Mutations in a minibinder against a YjjG-family nucleotidase

The target is a noncanonical pyrimidine nucleotidase of the YjjG family from Chitinophagaceae, possibly one domain of it.

Target sequence: MHDRYRYLFFDLDHTLWDFEKNSVQTLMVMYDQLGLKQLGIEDFDDFNAVYHQINDKLWDRFRKGLLSREELRWKRMFQTLIHYRIYDQQRARDMSELYLEILPTQNHLFPHTKEVLEYCSYKKYELHLITNGFELTQLQKLKN

Starting minibinder, the initial baseline: MSEMERALEEVLRELRERYGEKVEVRREKIGEGIYAEEYVNVPLEEVFRVTKEVLERRGMEYLINFNPNARRR

Folding the sequences together gives this model.
Amino acid sequence: MHDRYRYLFFDLDHTLWDFEKNSVQTLMVMYDQLGLKQLGIEDFDDFNAVYHQINDKLWDRFRKGLLSREELRWKRMFQTLIHYRIYDQQRARDMSELYLEILPTQNHLFPHTKEVLEYCSYKKYELHLITNGFELTQLQKLKN
Amino acid sequence: MSEMERALEEVLRELRERYGEKVEVRREKIGEGIYAEEYVNVPLEEVFRVTKEVLERRGMEYLINFNPNARRR
């Protein structure tokens, strides 16, 4: 009888770590911290919707090879600001940096993440969580 | 070297052949039988595609869960 592990390869950001919820929460923290309401962006829900619409469009261009990842990351903030008639490239770059600093500190996991990890360990599955980026904090929360 | 370690080395080698030597992976064990793997300078779609091809050639039992249209950081 062969003792073989079954090997599971999961996308970290959309299987265990709830990227969508953590992204919205990050935008909310940023919106408050930078005083975007006082800058003229009156409604967070509108800001959130505009950002994600632009982000989706730019990621599509990235996948088609029309845009670098570095350009995408600051330009999504810039195009969002332009929607509100704010023409400030440096502010967009600062927002991009802040977004990427806050995002990995968010703690929303999908429901049953711990149960999934425990089940994989019990069944002796070898689990590989694949990502294009993670922070030590994100990794440590999964270890716990 | 384990069978999986050999497979992952082959994955990295094939990714580098297509996307250049700047492709890197950082692997970290985060629990018993649980690993986190960060790939840089390569699209995740290609990581999963090449991983699938390598594991199939090696006859390894695997499951991949990946949505190429999912939002990214």
């Amino acid at each position: 009888m062969h003792d073989r592990y079954r090997y599971l390869f999961f996308d970290l950001d959309h299987t265990l770590w709830d990227f969508e919820k953590n992204s919205v929460q990050t935008l909310m923290v940023m919106y408050d911290q930078l005083g975007l309401k006082q800058l003229g962006i009156e409604d967070f829900d509108d800001f959130n919707a505009v950002y994600h619409q632009i982000n989706d469009k730019l990621w599509d261009r990235f996948r088609k090879g029309l845009l670098s990842r570095e350009e995408l990351r600051w330009k999504r903030m810039f195009q969002t600001l332009i929607h509100y008639r704010i023409y400030d490239q440096q502010r967009a770059r600062d927002m991009s940096e802040l977004y990427l600093e806050i995002l990995p500190t968010q703690n929303h996991l999908f429901p049953h993440t711990k149960e999934v990890l425990e089940y994989c360990s019990y069944k002796k599955y070898e689990l590989h969580l694949i990502t294009n980026g993670f922070e030590l904090t994100q990794l440590q929360k999964l270890k716990n | 070297m384990s069978e999986m370690e050999r497979a992952l080395e082959e994955v990295l080698r094939e990714l580098r052949e297509r996307y250049g030597e700047k492709v890197e992976v950082r692997r970290e064990k985060i629990g018993e039988g649980i690993y986190a793997e960060e790939y840089v300078n390569v699209p995740l779609e290609e990581v999963f595609r090449v991983t699938k091809e390598v594991l199939e050639r090696r006859g390894m039992e695997y499951l991949i869960n990946f949505n190429p249209n999912a939002r990214r950081r």

All structures and binding effects described here are computed rather than measured.

1. The first design combines A36V, E37N, E61D and F66R. Binder Ala36 grazes target Leu129, Phe134 and Leu139, Glu37 hydrogen-bonds to target His128, Glu61 forms a salt bridge with target Arg4, and Phe66 rests on target Asp11. The set is predicted to be neutral for binding and is not kept. Val36 packs more closely and Asn37 retains the hydrogen bond, while the salt bridge and most of the Asp11 contact disappear. Gains and losses may cancel.

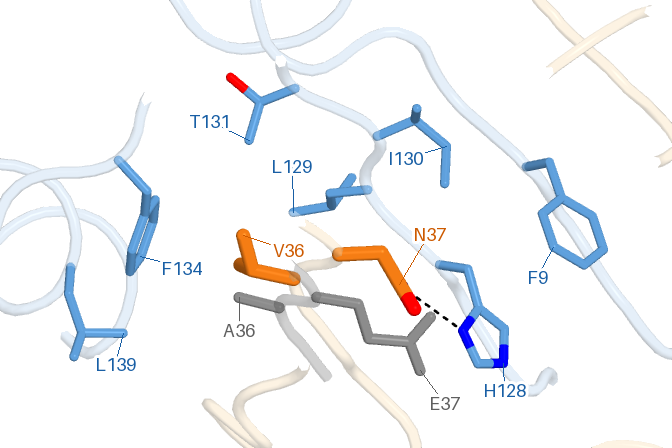
E37N and A36V near target His128, Leu129 and Phe134, with old side chains gray, new ones orange and target residues blue. Here and below, any dashes link polar atoms that lie close in one sampled model; the text counts only contacts that most of the models share.

2. Y35N and A70S alter binder Tyr35, a strand residue lying against target Glu126 and His128, and Ala70, which touches target His14. This binder is predicted to fall far below the baseline. No reliable bound structure emerges, so new contacts cannot be read. Losing the broad aromatic face is a plausible cause, though A70S may contribute.

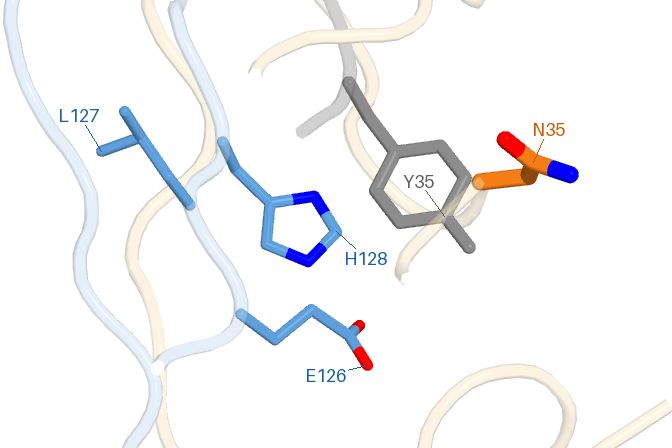
Y35N laid onto the baseline pose, beside target Glu126, Leu127 and His128.

3. I34T and A36M fall in the same strand, where binder Ile34 packs against target Leu117 and Leu127 and Ala36 makes only glancing contact. With both, the binder is expected to bind less well. Met36 reaches target Leu12, Leu136 and Leu139, but Thr34 keeps only Leu127. A smaller, polar residue may suit this leucine patch poorly, or methionine may crowd its surroundings.

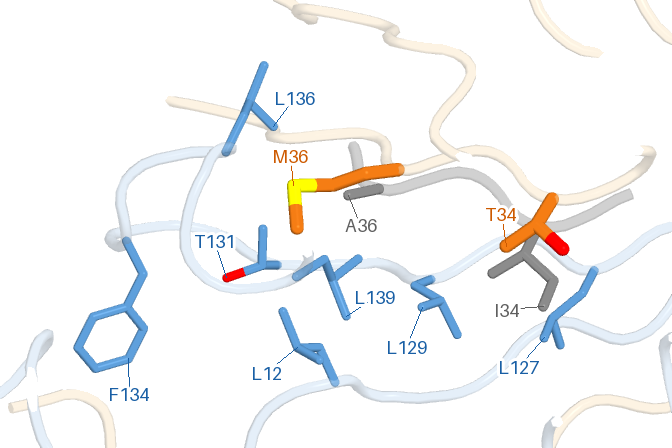
A36M and I34T among target Leu12, Leu127, Leu136 and Leu139.

4. E3V changes a binder helix residue with no stable target contact, and E37W replaces the glutamate lying over target His128 and Ile130. The pair counts as neutral for predicted binding and is set aside. Val3 stays clear of the target, and Trp37 reproduces the glutamate's contacts, including its hydrogen bond. Position 37 apparently needs no negative charge.

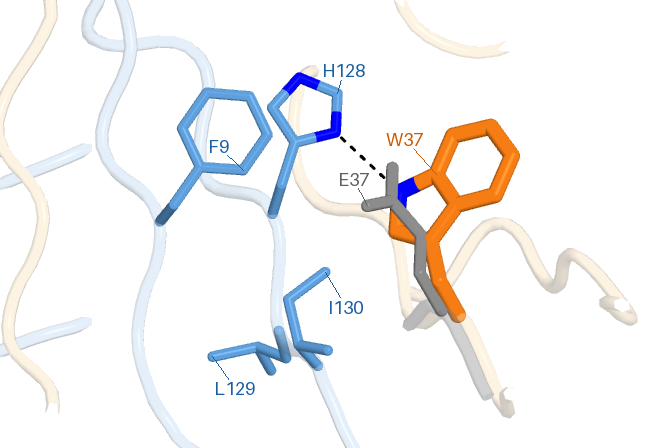
E37W beside target His128 and Ile130.

5. This design carries E3G, A36S, A70L and R71M. Binder Glu3 and Ala36 make little or no contact, Ala70 touches target His14, and Arg71 packs on target Phe19 and His52 while forming salt bridges with Glu20 and Asp56. The design greatly underperforms the baseline in predicted binding. It yields no dependable pose. Methionine cannot pair with the two acids, which makes R71M a likely contributor among the four.

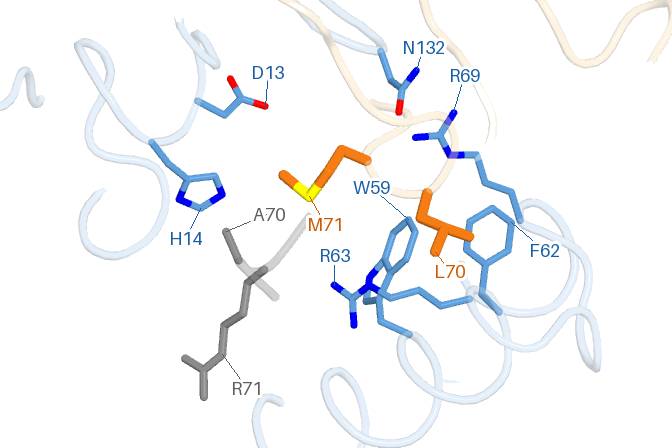
R71M and A70L laid onto the baseline pose, near target Asp13, His14 and Trp59.

6. Y35N now accompanies R71F, replacing both the binder tyrosine over target Glu126 and His128 and the arginine between target Glu20 and Asp56. If both are made, predicted binding is much weaker. The binder again cannot be placed with confidence. Each mutation removes a well-connected side chain, and either could be responsible.

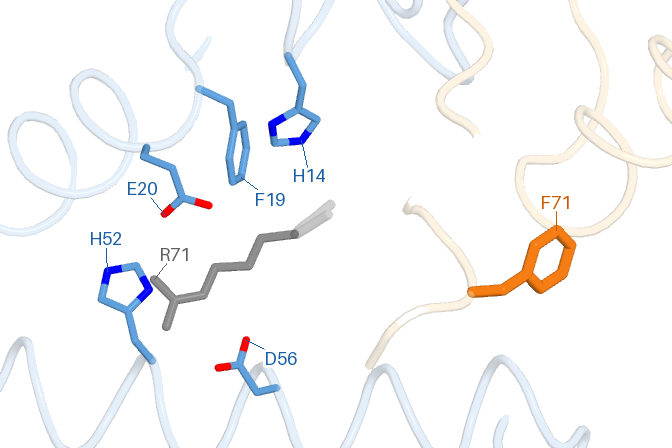
R71F laid onto the baseline pose, among target Phe19, Glu20, His52 and Asp56.

7. G33F, V47L, A70Y and R72H come together. Binder Gly33 pairs its backbone with target Leu127, Val47 brushes target Ile130, Ala70 meets target His14, and Arg72 lies on target Trp59 with a salt bridge to Asp11. The combination is a loss for predicted binding. Phe33 adds packing on target Lys124 and Leu47 on Ile130, while Tyr70 stays on His14. His72 hydrogen-bonds to target Asn55 and Arg63 but loses the salt bridge. The contacts single out no cause.

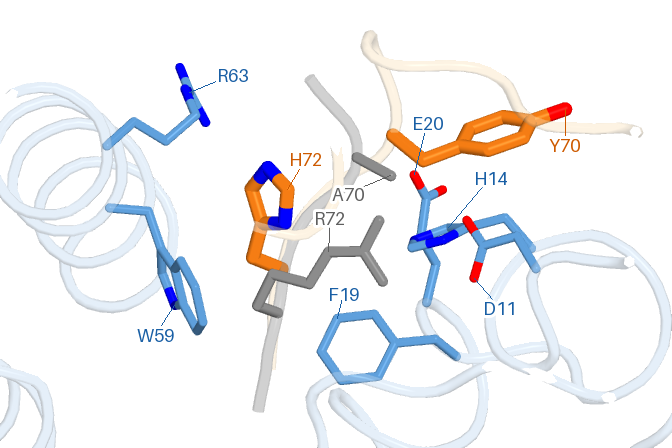
R72H and A70Y near target Asp11, His14, Trp59 and Arg63.

8. E37L and Y39F alter two binder strand residues that pack on target Ile130 and pair with the backbone of Thr131, with Glu37 also bonding to target His128. This binder is predicted to outperform the baseline, and both mutations are carried forward. Leu37 loses the His128 hydrogen bond but keeps its packing, and Phe39 keeps only the backbone pairing. Binder Arg27 gains a salt bridge with target Glu126. Less polar side chains may be easier to bury here, although neither mutation is tested alone.

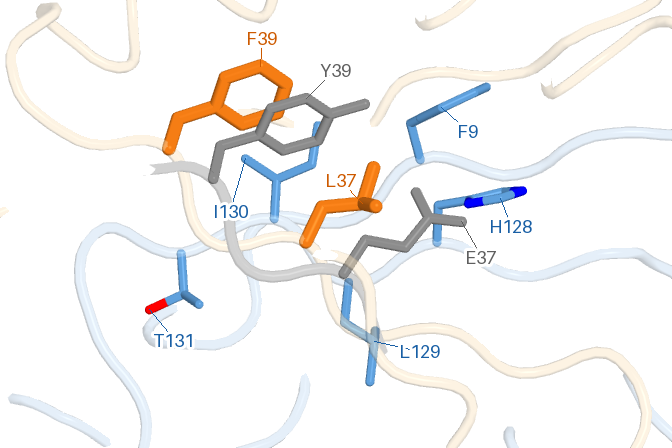
E37L and Y39F beside target His128, Ile130 and Thr131.

9. R72V and R73L replace the binder's last two residues. Arg72 pairs with target Asp11 and sits close to the like-charged Arg63, while Arg73 forms a salt bridge with target Asp13 and packs on Trp17, Phe19 and Leu103. With these mutations, the binder is expected to bind far worse. Val72 touches only target Trp59, and Leu73 rests on Phe19, Leu103 and Phe134. Hydrophobic packing seemingly cannot replace the lost salt bridges and hydrogen bonds.

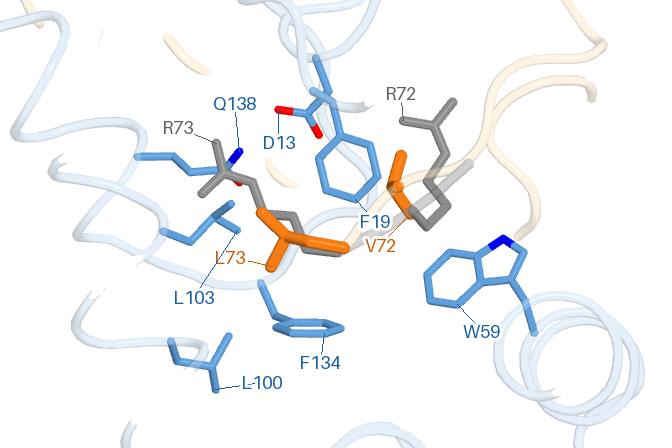
R73L and R72V among target Asp13, Phe19, Trp59 and Leu103.

10. Y19R changes a binder helix residue without lasting target contact, and R72Q replaces the arginine near target Asp11, Trp59 and Arg63. The pair is a gain for predicted binding and joins the baseline. Arg19 hydrogen-bonds to the backbone of target Phe62 and Arg63. Gln72 gives up the salt bridge, stays on Trp59 and bonds to target Asn132. The new bonds, relief of repulsion from Arg63, or both may account for the gain.

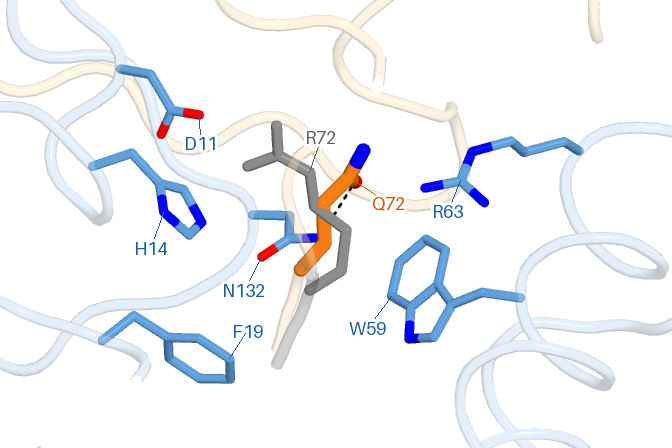
R72Q near target Asp11, Trp59, Arg63 and Asn132.

11. The next design carries E3M, L44M, Y62L and R73Y. Binder Glu3 grazes target Tyr7, Tyr62 packs against it, Leu44 lies on target Thr131 and Asn132, and Arg73 pairs with target Asp13. Its predicted binding is far below the baseline's. Met3 changes little, Met44 adds target Ile130 and Leu62 adds Phe9. Tyr73 finds hydrophobic neighbours but loses Asp13 and Trp17, again suggesting that this pocket favors arginine.

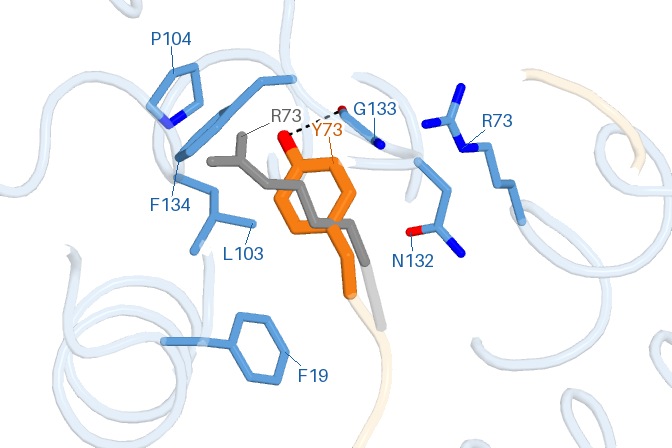
R73Y near target Phe19, Leu103, Gly133 and Phe134.

12. V40S, L55A, M60I and L63G alter binder residues that pack on target Arg69, Phe9, Tyr7 and Leu8, respectively. If all four are made, the binder is predicted to bind better, and they enter the baseline. Ser40 and Ala55 lose contact, Ile60 stays on Tyr7, and Gly63 retains its backbone bonds to Tyr7 and Phe9. Binder Tyr62 and Asn65 gain packing on target Phe9 and Thr15. Smaller side chains may let the strands settle together, but the contacts explain the gain only weakly.

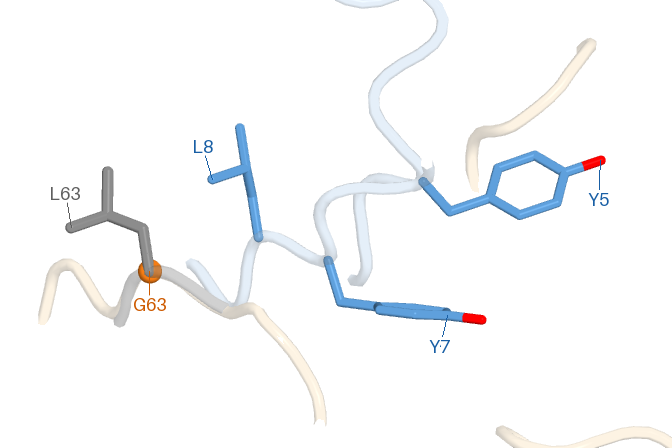
L63G beside target Tyr5, Tyr7 and Leu8.

13. V47P and E61R replace binder Val47, a helix residue against target Ile130, and Glu61, now in a salt bridge with target Arg6. The pair is neutral for predicted binding and is not retained. Pro47 loses contact, while Arg61 packs along target Arg4, Tyr5 and Arg6 and bonds to the backbone of Asp3. As in design 1, the salt bridge seems dispensable, with backbone pairing preserved.

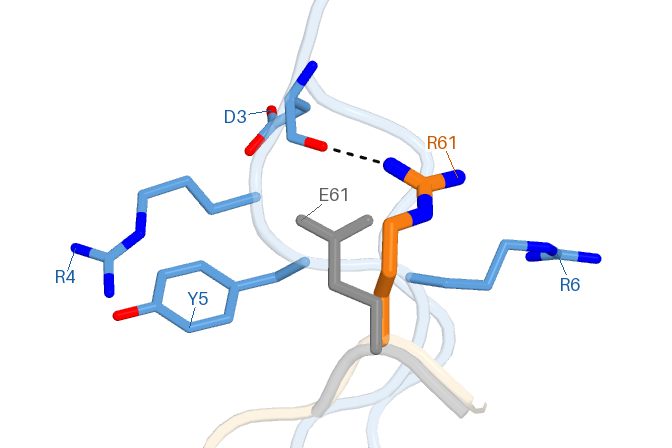
E61R alongside target Asp3, Arg4, Tyr5 and Arg6.

14. R27H and R73V remove two binder arginines. Arg27 engages target Glu126 and His128, and Arg73 now forms salt bridges with both target Asp13 and Glu135. This binder is predicted to underperform the baseline by a wide margin. His27 makes no persistent contact, and Val73 touches Asp13 and Phe19 without pairing with either acid. Lost charge complementarity at one or both sites is the likely reason.

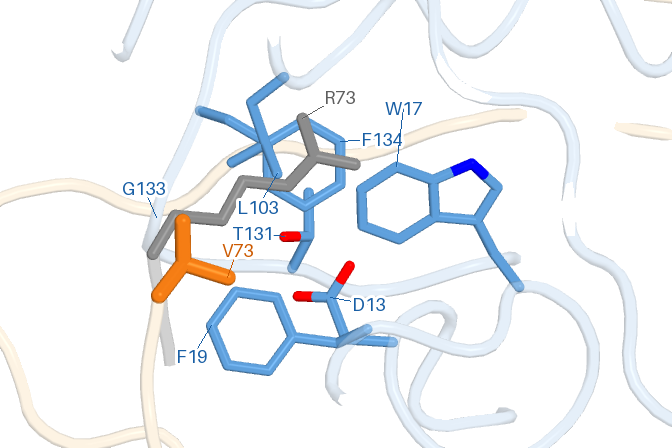
R73V near target Asp13, Trp17 and Phe19.

15. R19L, A36V, L37I and A70F are combined. Binder Arg19 bonds to the backbone of target Phe62 and Arg63, Ala36 touches target Leu136, Leu37 covers His128 and Ile130, and Ala70 meets His14. With this set, binding is expected to be much poorer. Leu19 loses contact and Ile37 leaves Ile130, while Val36 adds target Leu129 and Phe70 remains on His14. The losses at positions 19 and 37 are both plausible causes.

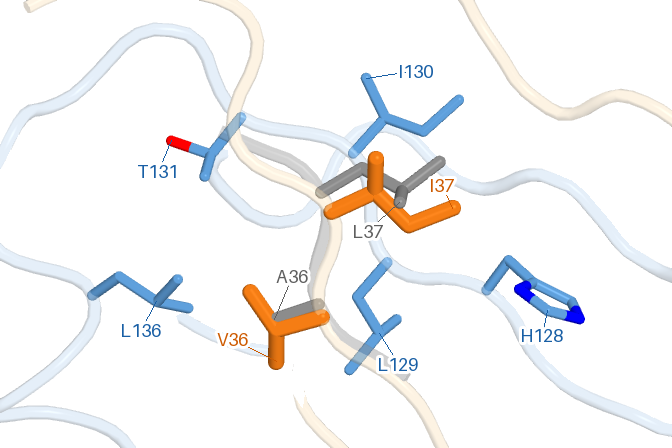
L37I and A36V near target His128, Leu129, Ile130 and Leu136.

16. R19F and N41L replace binder Arg19, with its bonds to the target backbone, and Asn41, a loop residue grazing target Phe62 and Arg69. The pair is a large loss for predicted binding. Phe19 holds no contact, and Leu41 only skims Arg69. Since position 41 contributes little contact either way, the missing hydrogen bonds of Arg19 are the likelier explanation, consistent with design 15.

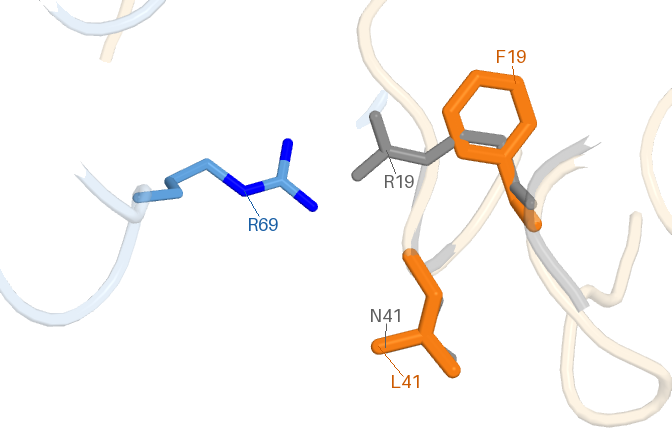
R19F and N41L near target Arg69, with the old binder laid onto the new pose.

The best binder overall is design 12, carrying Y19R, E37L, Y39F, V40S, L55A, M60I, L63G and R72Q. It is predicted to bind far better than the starting design, with a confidently modelled interface.

Final sequence: MSEMERALEEVLRELRERRGEKVEVRREKIGEGIYALEFSNVPLEEVFRVTKEVAERRGIEYGINFNPNARQR

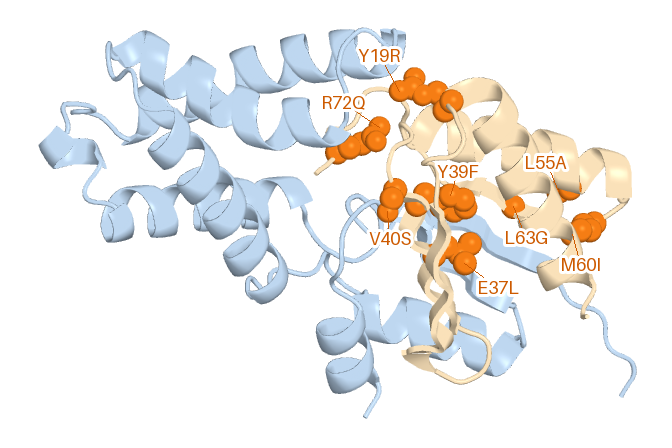
The final complex, with the target pale blue, the binder pale orange and the mutated side chains as orange spheres.

The predictions favor a binder that pairs its backbone with two target strands: binder positions 33 to 39 with target Leu127 to Thr131, and positions 61 to 65 with target Tyr7 to Asp11. The first segment is best served by hydrophobic or aromatic side chains, namely Ile34, Tyr35, Leu37 and Phe39. The second tolerates glycine at 63 and either charge at 61. Binder Phe48 covers target Phe9 and Ile130 throughout the favored arrangement, although it is never varied.

Elsewhere the predictions favor binder arginines: Arg71 for target Glu20 and Asp56, Arg73 for Asp13 and Glu135, Arg19 for the backbone of Phe62 and Arg63, and perhaps Arg27 for Glu126. Position 72, near target Arg63, accepts neutral, polar glutamine. The changes to avoid are hydrophobic replacements at 19, 71 and 73, small polar residues at 34 and 35, and possibly anything larger than alanine at 70. Because every design combines mutations, these preferences remain inferences.